Q: How does this 63-residue minibinder sit on its target, a polymerase/histidinol phosphatase N-terminal domain-containing protein from Desulfoluna?

Target: MKRLTADLHIHTCLSPCGDLSMDPRRVVEMALGAGLDLIAVCDHNSTGNCAAVMQAAEGCALCVLPGCELCTAEEIHVVALFETLTAARDFQGYIDAHLAGSNTPEVFGYQIEADADGQFTAECTDFLIGALDQGVNEVVAAVRHTGGLVICAHIDRPSFSVISQLGFMPPDLVPDAVEVTLAGIHGDFPLSHAAGFPVITASDAHFPEDVGRWTTLFDMDAPVFAELAMALRGEGGRGVAGYGENIASGSSRRTA

Starting design: RRLITIARLERILDEFEHILKDPERAEKFFEALRENSDKLGFTKEEHEEVFEKAREKYERERR

A: The binder's first helix supplies most of the interface. Its L9, I12 and F16 gather around target F108, its R8 and R11 pair with target E75, and its H18 meets target H206. The second helix rests against target T104 and E106 through F108. All structures and binding outcomes here are computed predictions, not measurements.

Q: Take F16I with L40M. In the binder, F16 touches target C17, F108 and I129, and L40 touches target T104 and F108. I only have budget for designs that improve binding. Does this qualify?

A: It doesn't; predicted binding drops sharply, and no reliable pose emerges. Both replacements alter the cover over target F108, which may explain the loss, but their effects can't be separated.

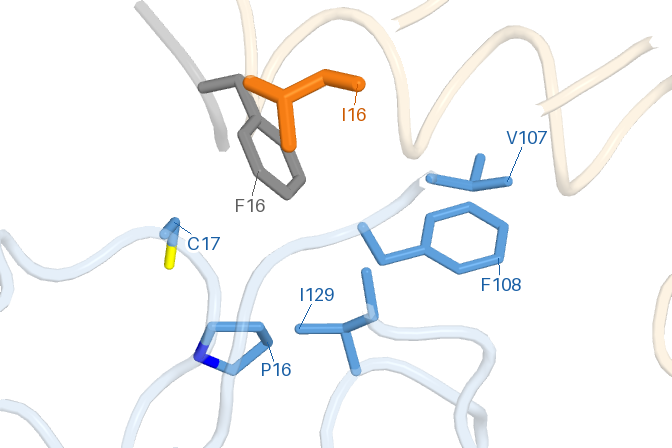
Binder F16I, with the old side chain gray, the new one orange, and target residues including C17, F108 and I129 blue. Dashes in these pictures mark polar contacts in a single prediction; the text follows the consensus of the predictions, so the two can differ.

Q: What happens to binding with F16T and I19Y? They replace that same ring and a first-helix isoleucine that grazes target C17 and F207.

A: It likely goes far down, and the binder can't be placed with confidence. Both designs lacking an aromatic ring at binder position 16 fare badly, suggesting that the ring matters, though neither isolates it.

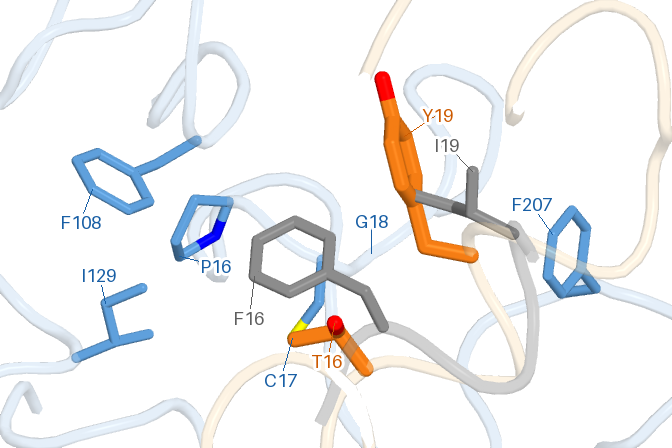
Binder F16T and I19Y near target C17, F108, I129 and F207.

Q: Binder I12 lies against target F108 and I129, while binder K39 touches target T104 and forms a salt bridge with E106. Should I prioritize I12V with K39R?

A: No, deprioritize it; predicted binding falls. Arginine keeps the bridge but leaves target T104, and valine keeps target F108 but leaves I129. Thinner packing in this particular combination may be the cost.

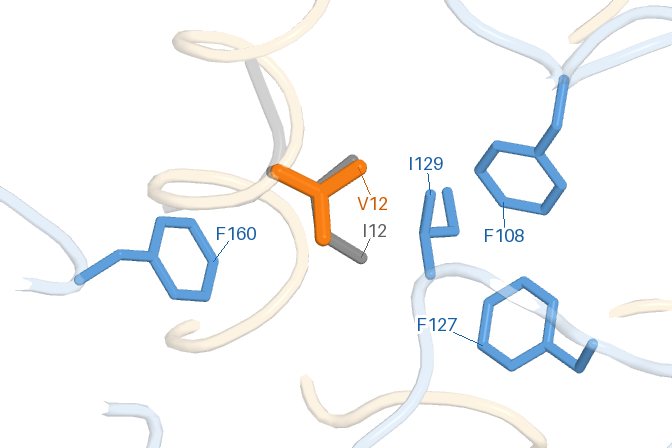
Binder I12V near target F108, F127 and I129.

Q: Binder R8 bridges to target E75, rests on G130 and A131, and hydrogen-bonds to the I129 backbone. Binder A32, in the second helix, skims target E106 and V107. Is R8H with A32W expected to increase affinity?

A: No; a large decrease is expected, with no dependable pose. Histidine is shorter and mostly neutral, so it probably can't reproduce arginine's interactions, and tryptophan may crowd the interface edge.

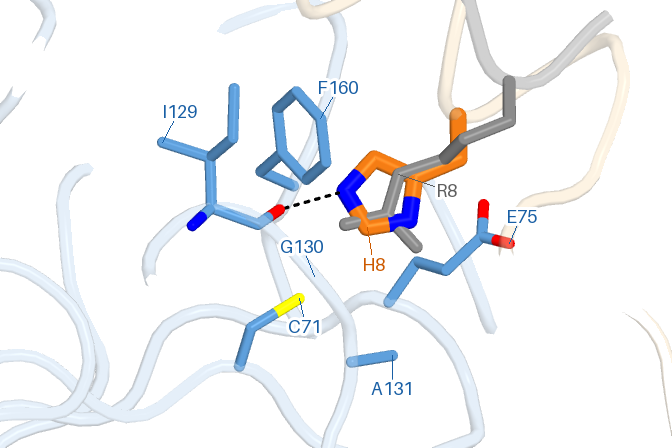
Binder R8H near target E75, I129, G130 and A131.

Q: Binder D14 hydrogen-bonds to target S159 from the first helix, and binder L33 leans on target V107 from the second. What's the binding outcome of D14Y with L33V?

A: A predicted reduction. Tyrosine lies against target P158 and S159 and gains a backbone hydrogen bond with R157, but the S159 bond disappears. Valine hardly reaches target V107. Either loss could outweigh the gains.

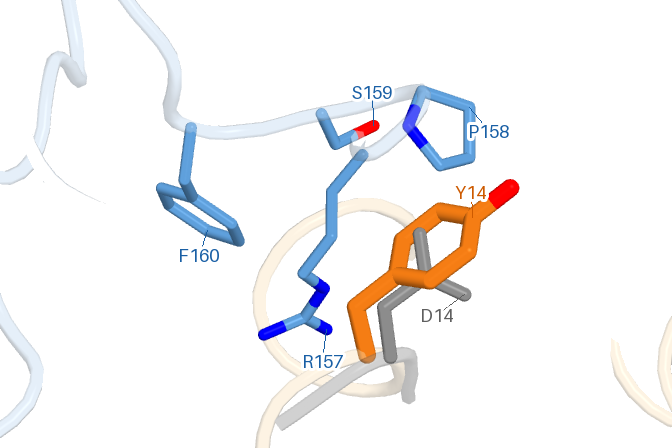
Binder D14Y near target R157, P158 and S159.

Q: Binder H18 hydrogen-bonds to target H206 and touches F207, while binder N36, in the second helix, meets target V107. Would H18M with N36R hurt how this binder sticks?

A: Yes, it's predicted to hurt badly, leaving no trustworthy pose. Methionine lacks histidine's ring and hydrogen-bonding nitrogens, a plausible cause, although the long, charged arginine could also contribute.

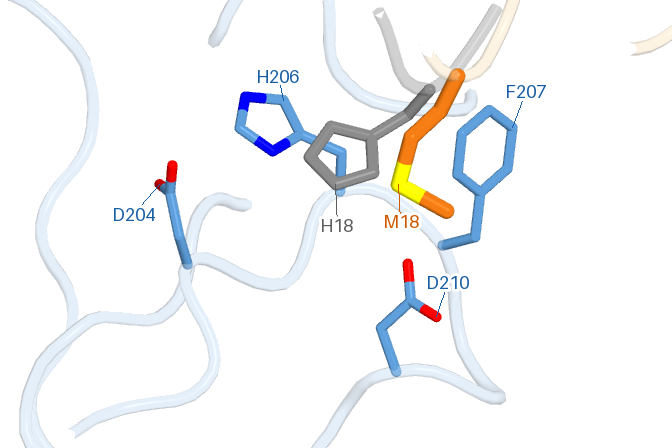
Binder H18M near target D204, H206 and F207.

Q: Binder E15 hydrogen-bonds to target H44 and touches H77 and F160, close to the target's like-charged E69. Does E15I earn a place in my budget when paired with K39H, at the lysine that bridges to target E106?

A: It doesn't; predicted binding is about flat. Isoleucine removes the repulsion and nestles among target C17, H44, H77, I129 and F160, while histidine gives up the salt bridge. A gain and a loss may be cancelling.

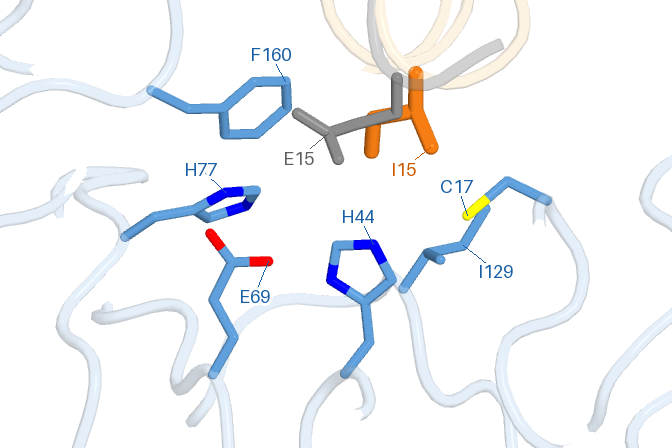
Binder E15I near target H44, E69, H77 and F160.

Q: What happens with R8E and L9H? These replace a first-helix arginine paired with target E75 and the neighbouring leucine on target F108.

A: Binding likely goes down, so the starting design remains the best design so far. Neither new residue holds a lasting contact. Target E75 probably repels the glutamate, and polar histidine may suit target F108 less well than leucine does.

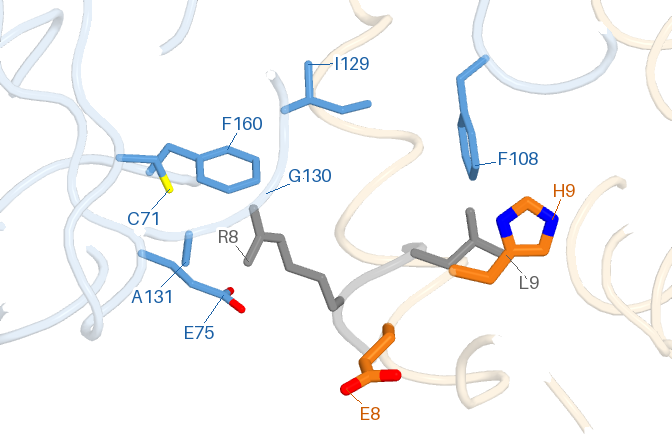
Binder R8E and L9H near target E75, F108 and I129.

Q: Should I prioritize L9F, F16Y and F51Y together? Binder L9 and F16 share target F108, with the latter also on target C17 and I129. Binder F51, in the third helix, has no stable target contact.

A: Yes, prioritize it; predicted binding rises, and all three replacements carry forward. Binder F9 spans target V107 and F108. Binder Y16 keeps target C17 and F108 and hydrogen-bonds to the F108 backbone, while binder Y51 stays off the interface. The wider coverage and new bond plausibly help, though no single replacement can take the credit.

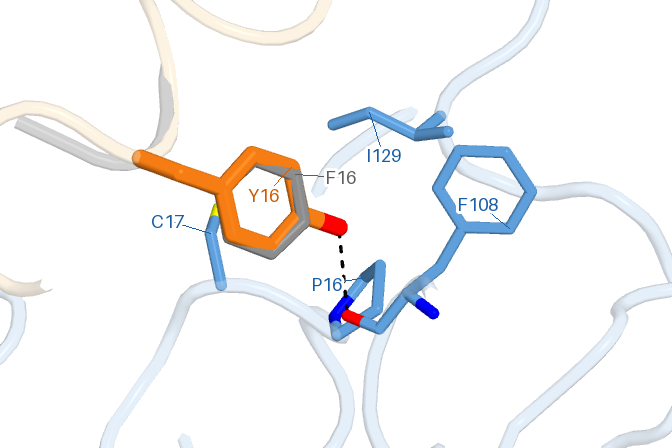
Binder F16Y near target C17, F108 and I129.

Q: Binder E15 now bridges to target R157 and touches H44, H77, I129 and F160, still near E69. Binder I4, in the opening loop, rests on target F127. Is I4A with E15M expected to increase affinity?

A: No; a decrease is expected. Alanine lets go of target F127. Methionine retains target H77, I129 and F160 but loses H44 and the salt bridge. Shrinking the loop's hydrophobic contact may be part of the cost.

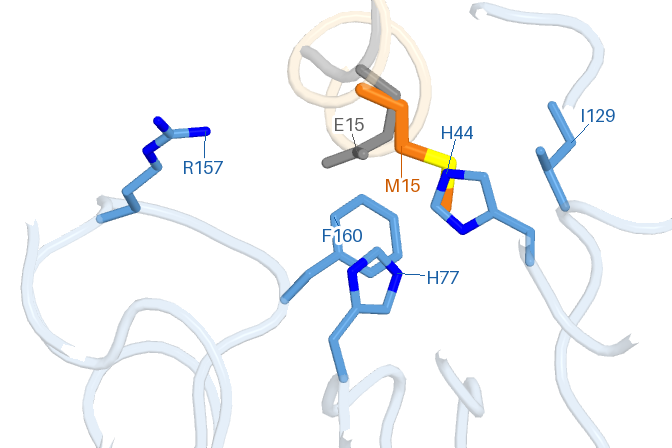
Binder E15M near target H44, H77, R157 and F160.

Q: Starting from those same contacts, what's the binding outcome of I4L with E15N?

A: A predicted improvement, making this the best design so far. Leucine reaches both target F108 and F127, and asparagine touches target I129 and F160 without bringing a negative charge near E69. Binder E17 takes over the bridge to target R157, although binder R8 loses its bridge to target E75. Better loop packing and less repulsion may both contribute.

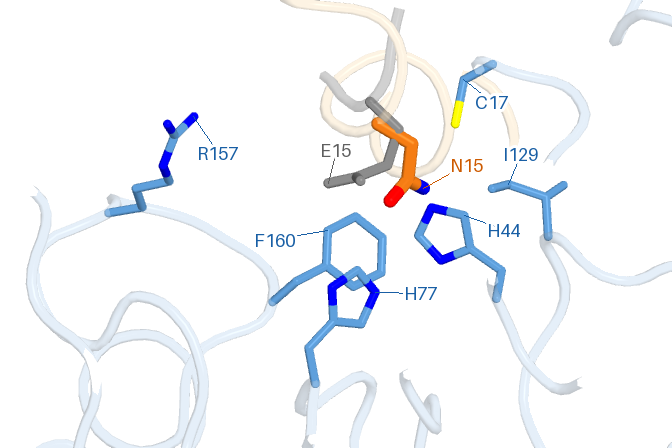
Binder E15N near target I129, R157 and F160.

Q: Would N15W with L33F hurt? The binder's asparagine sits on target I129 and F160, and its leucine now only brushes target V107.

A: Yes, it's predicted to hurt a great deal. Tryptophan adds target C17, H44 and H77, while phenylalanine still scarcely meets target V107. Binder F9 loses target V107, and binder I12 loses target F127, so the bulky tryptophan may be shifting the first helix.

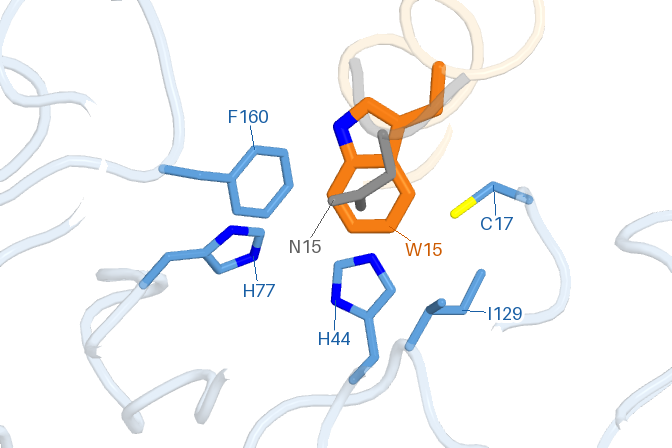
Binder N15W near target C17, H44 and H77.

Q: Binder L3, in the loop, grazes target G101, and binder I12 touches target F108, F127 and I129. With my budget limited to improvements, does L3V with I12V qualify?

A: It doesn't; modelled binding is essentially flat, and neither replacement is kept. Binder V3 makes no steady contact, and binder V12 holds target F108 and I129 without F127. The smaller side chain seems tolerated here.

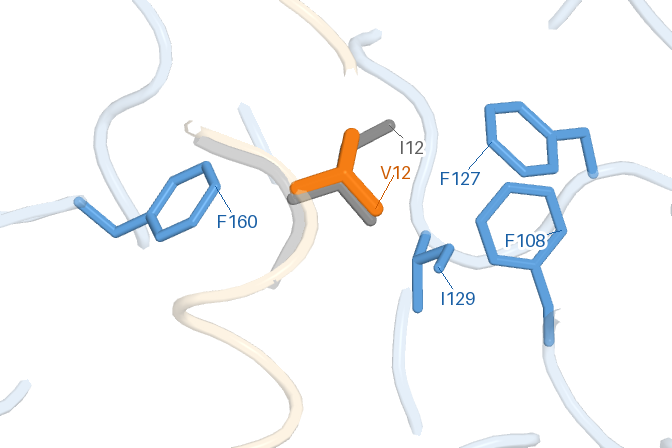
Binder I12V with target F108, F127, I129 and F160.

Q: What happens to binding if that same I12V comes with R62W, replacing a third-helix arginine that has no regular target contact?

A: It likely goes up, and both replacements join the best design so far. Valine again touches target F108 and I129, while tryptophan finds no steady partner. The contacts don't explain the gain, and the mixed results with I12V argue against crediting valine alone.

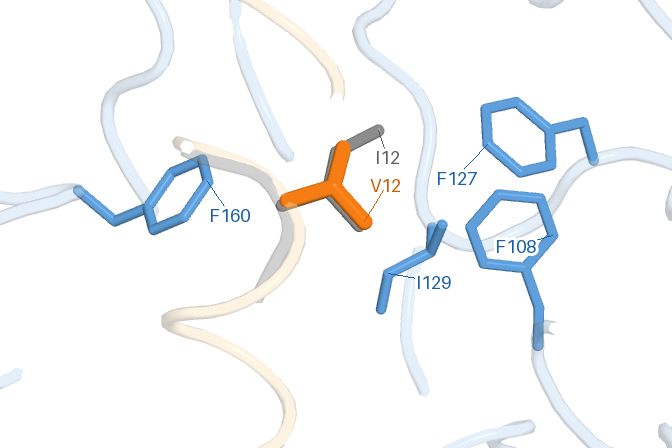
Binder I12V beside target F108, F127 and I129.

Q: Should I prioritize L3V, P23K and E31K? Binder L3 skims target A100 and G101, while the binder's second-helix P23 and E31 make no lasting target contact.

A: No, deprioritize it; computed binding falls. None of the new residues engages the target. Binder H18 loses a hydrogen bond to the target D204 backbone, but the contacts don't reveal why.

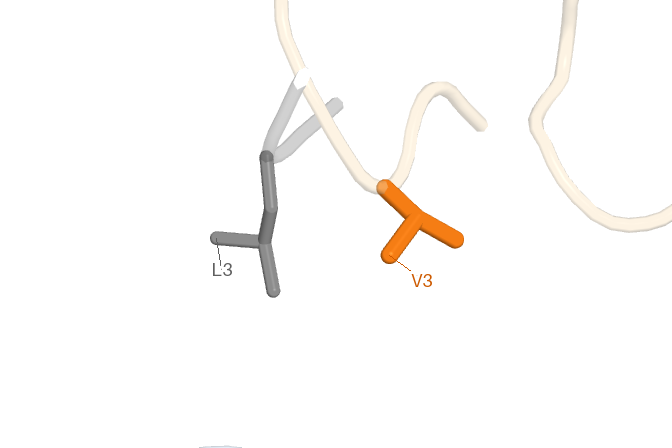
Binder L3V, with the old binder laid onto the new pose and no target residue close enough to draw.

Q: Binder R11 bridges to target E75, binder H18 bonds to target D204 and H206, and binder N36 now touches target E106. Are R11K, H18Q and N36Y together expected to increase affinity?

A: No; a decrease is expected. Lysine keeps the bridge and adds target F160 and a hydrogen bond to Q165, and tyrosine stays on target E106. Glutamine still lies against target H206 and F207 but loses histidine's hydrogen bonds, a possible cause that this design doesn't isolate.

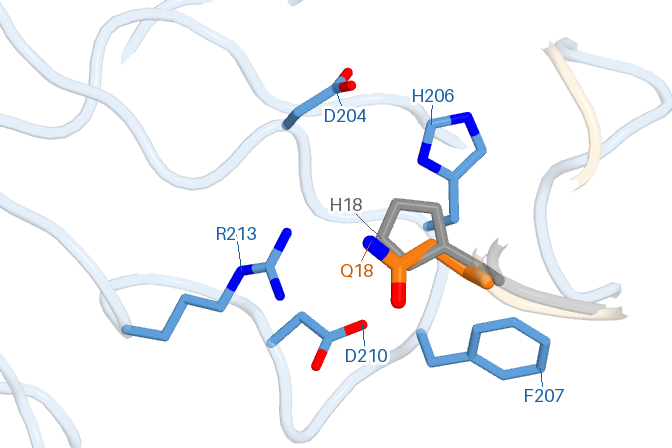
Binder H18Q near target D204, H206 and F207.

Q: Which design is best overall?

A: The one carrying I4L, L9F, I12V, E15N, F16Y, F51Y and R62W. It is predicted to bind far better than the start, with a confidently modelled interface.

Final design: RRLLTIARFERVLDNYEHILKDPERAEKFFEALRENSDKLGFTKEEHEEVYEKAREKYEREWR

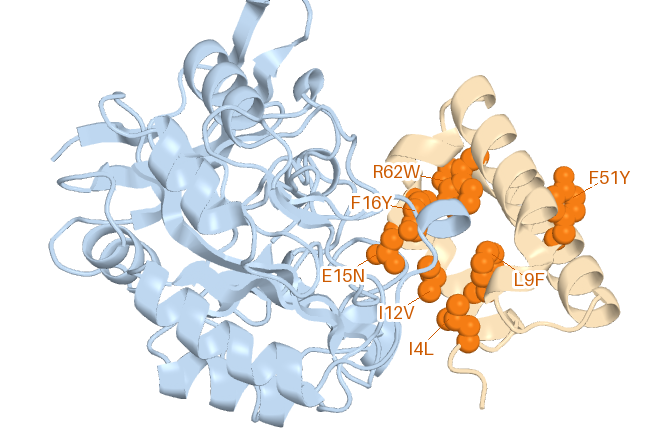
The whole final complex, with the target pale blue, the binder pale orange, and side chains that differ from the start as orange spheres.

Q: What does this target want from a binder?

A: The predictions favor hydrophobic cover over target V107, F108, F127 and I129. The binder supplies it with leucines at 4 and 40, phenylalanine at 9, valine or isoleucine at 12, and a tyrosine at 16 that also bonds to the target backbone.

Around that patch, they favor matched polar partners: binder R11 for target E75, binder D14 for target S159, binder E17 for target R157, binder H18 for target D204 and H206, and binder K39 for target E106. Small, neutral asparagine appears to suit binder position 15.

Because the replacements come in groups, the cautions are inferences. On the binder, the predictions argue against removing the ring at 16, replacing H18 or R8, shrinking position 4 to alanine, or putting tryptophan at 15, even though it touches more of the target.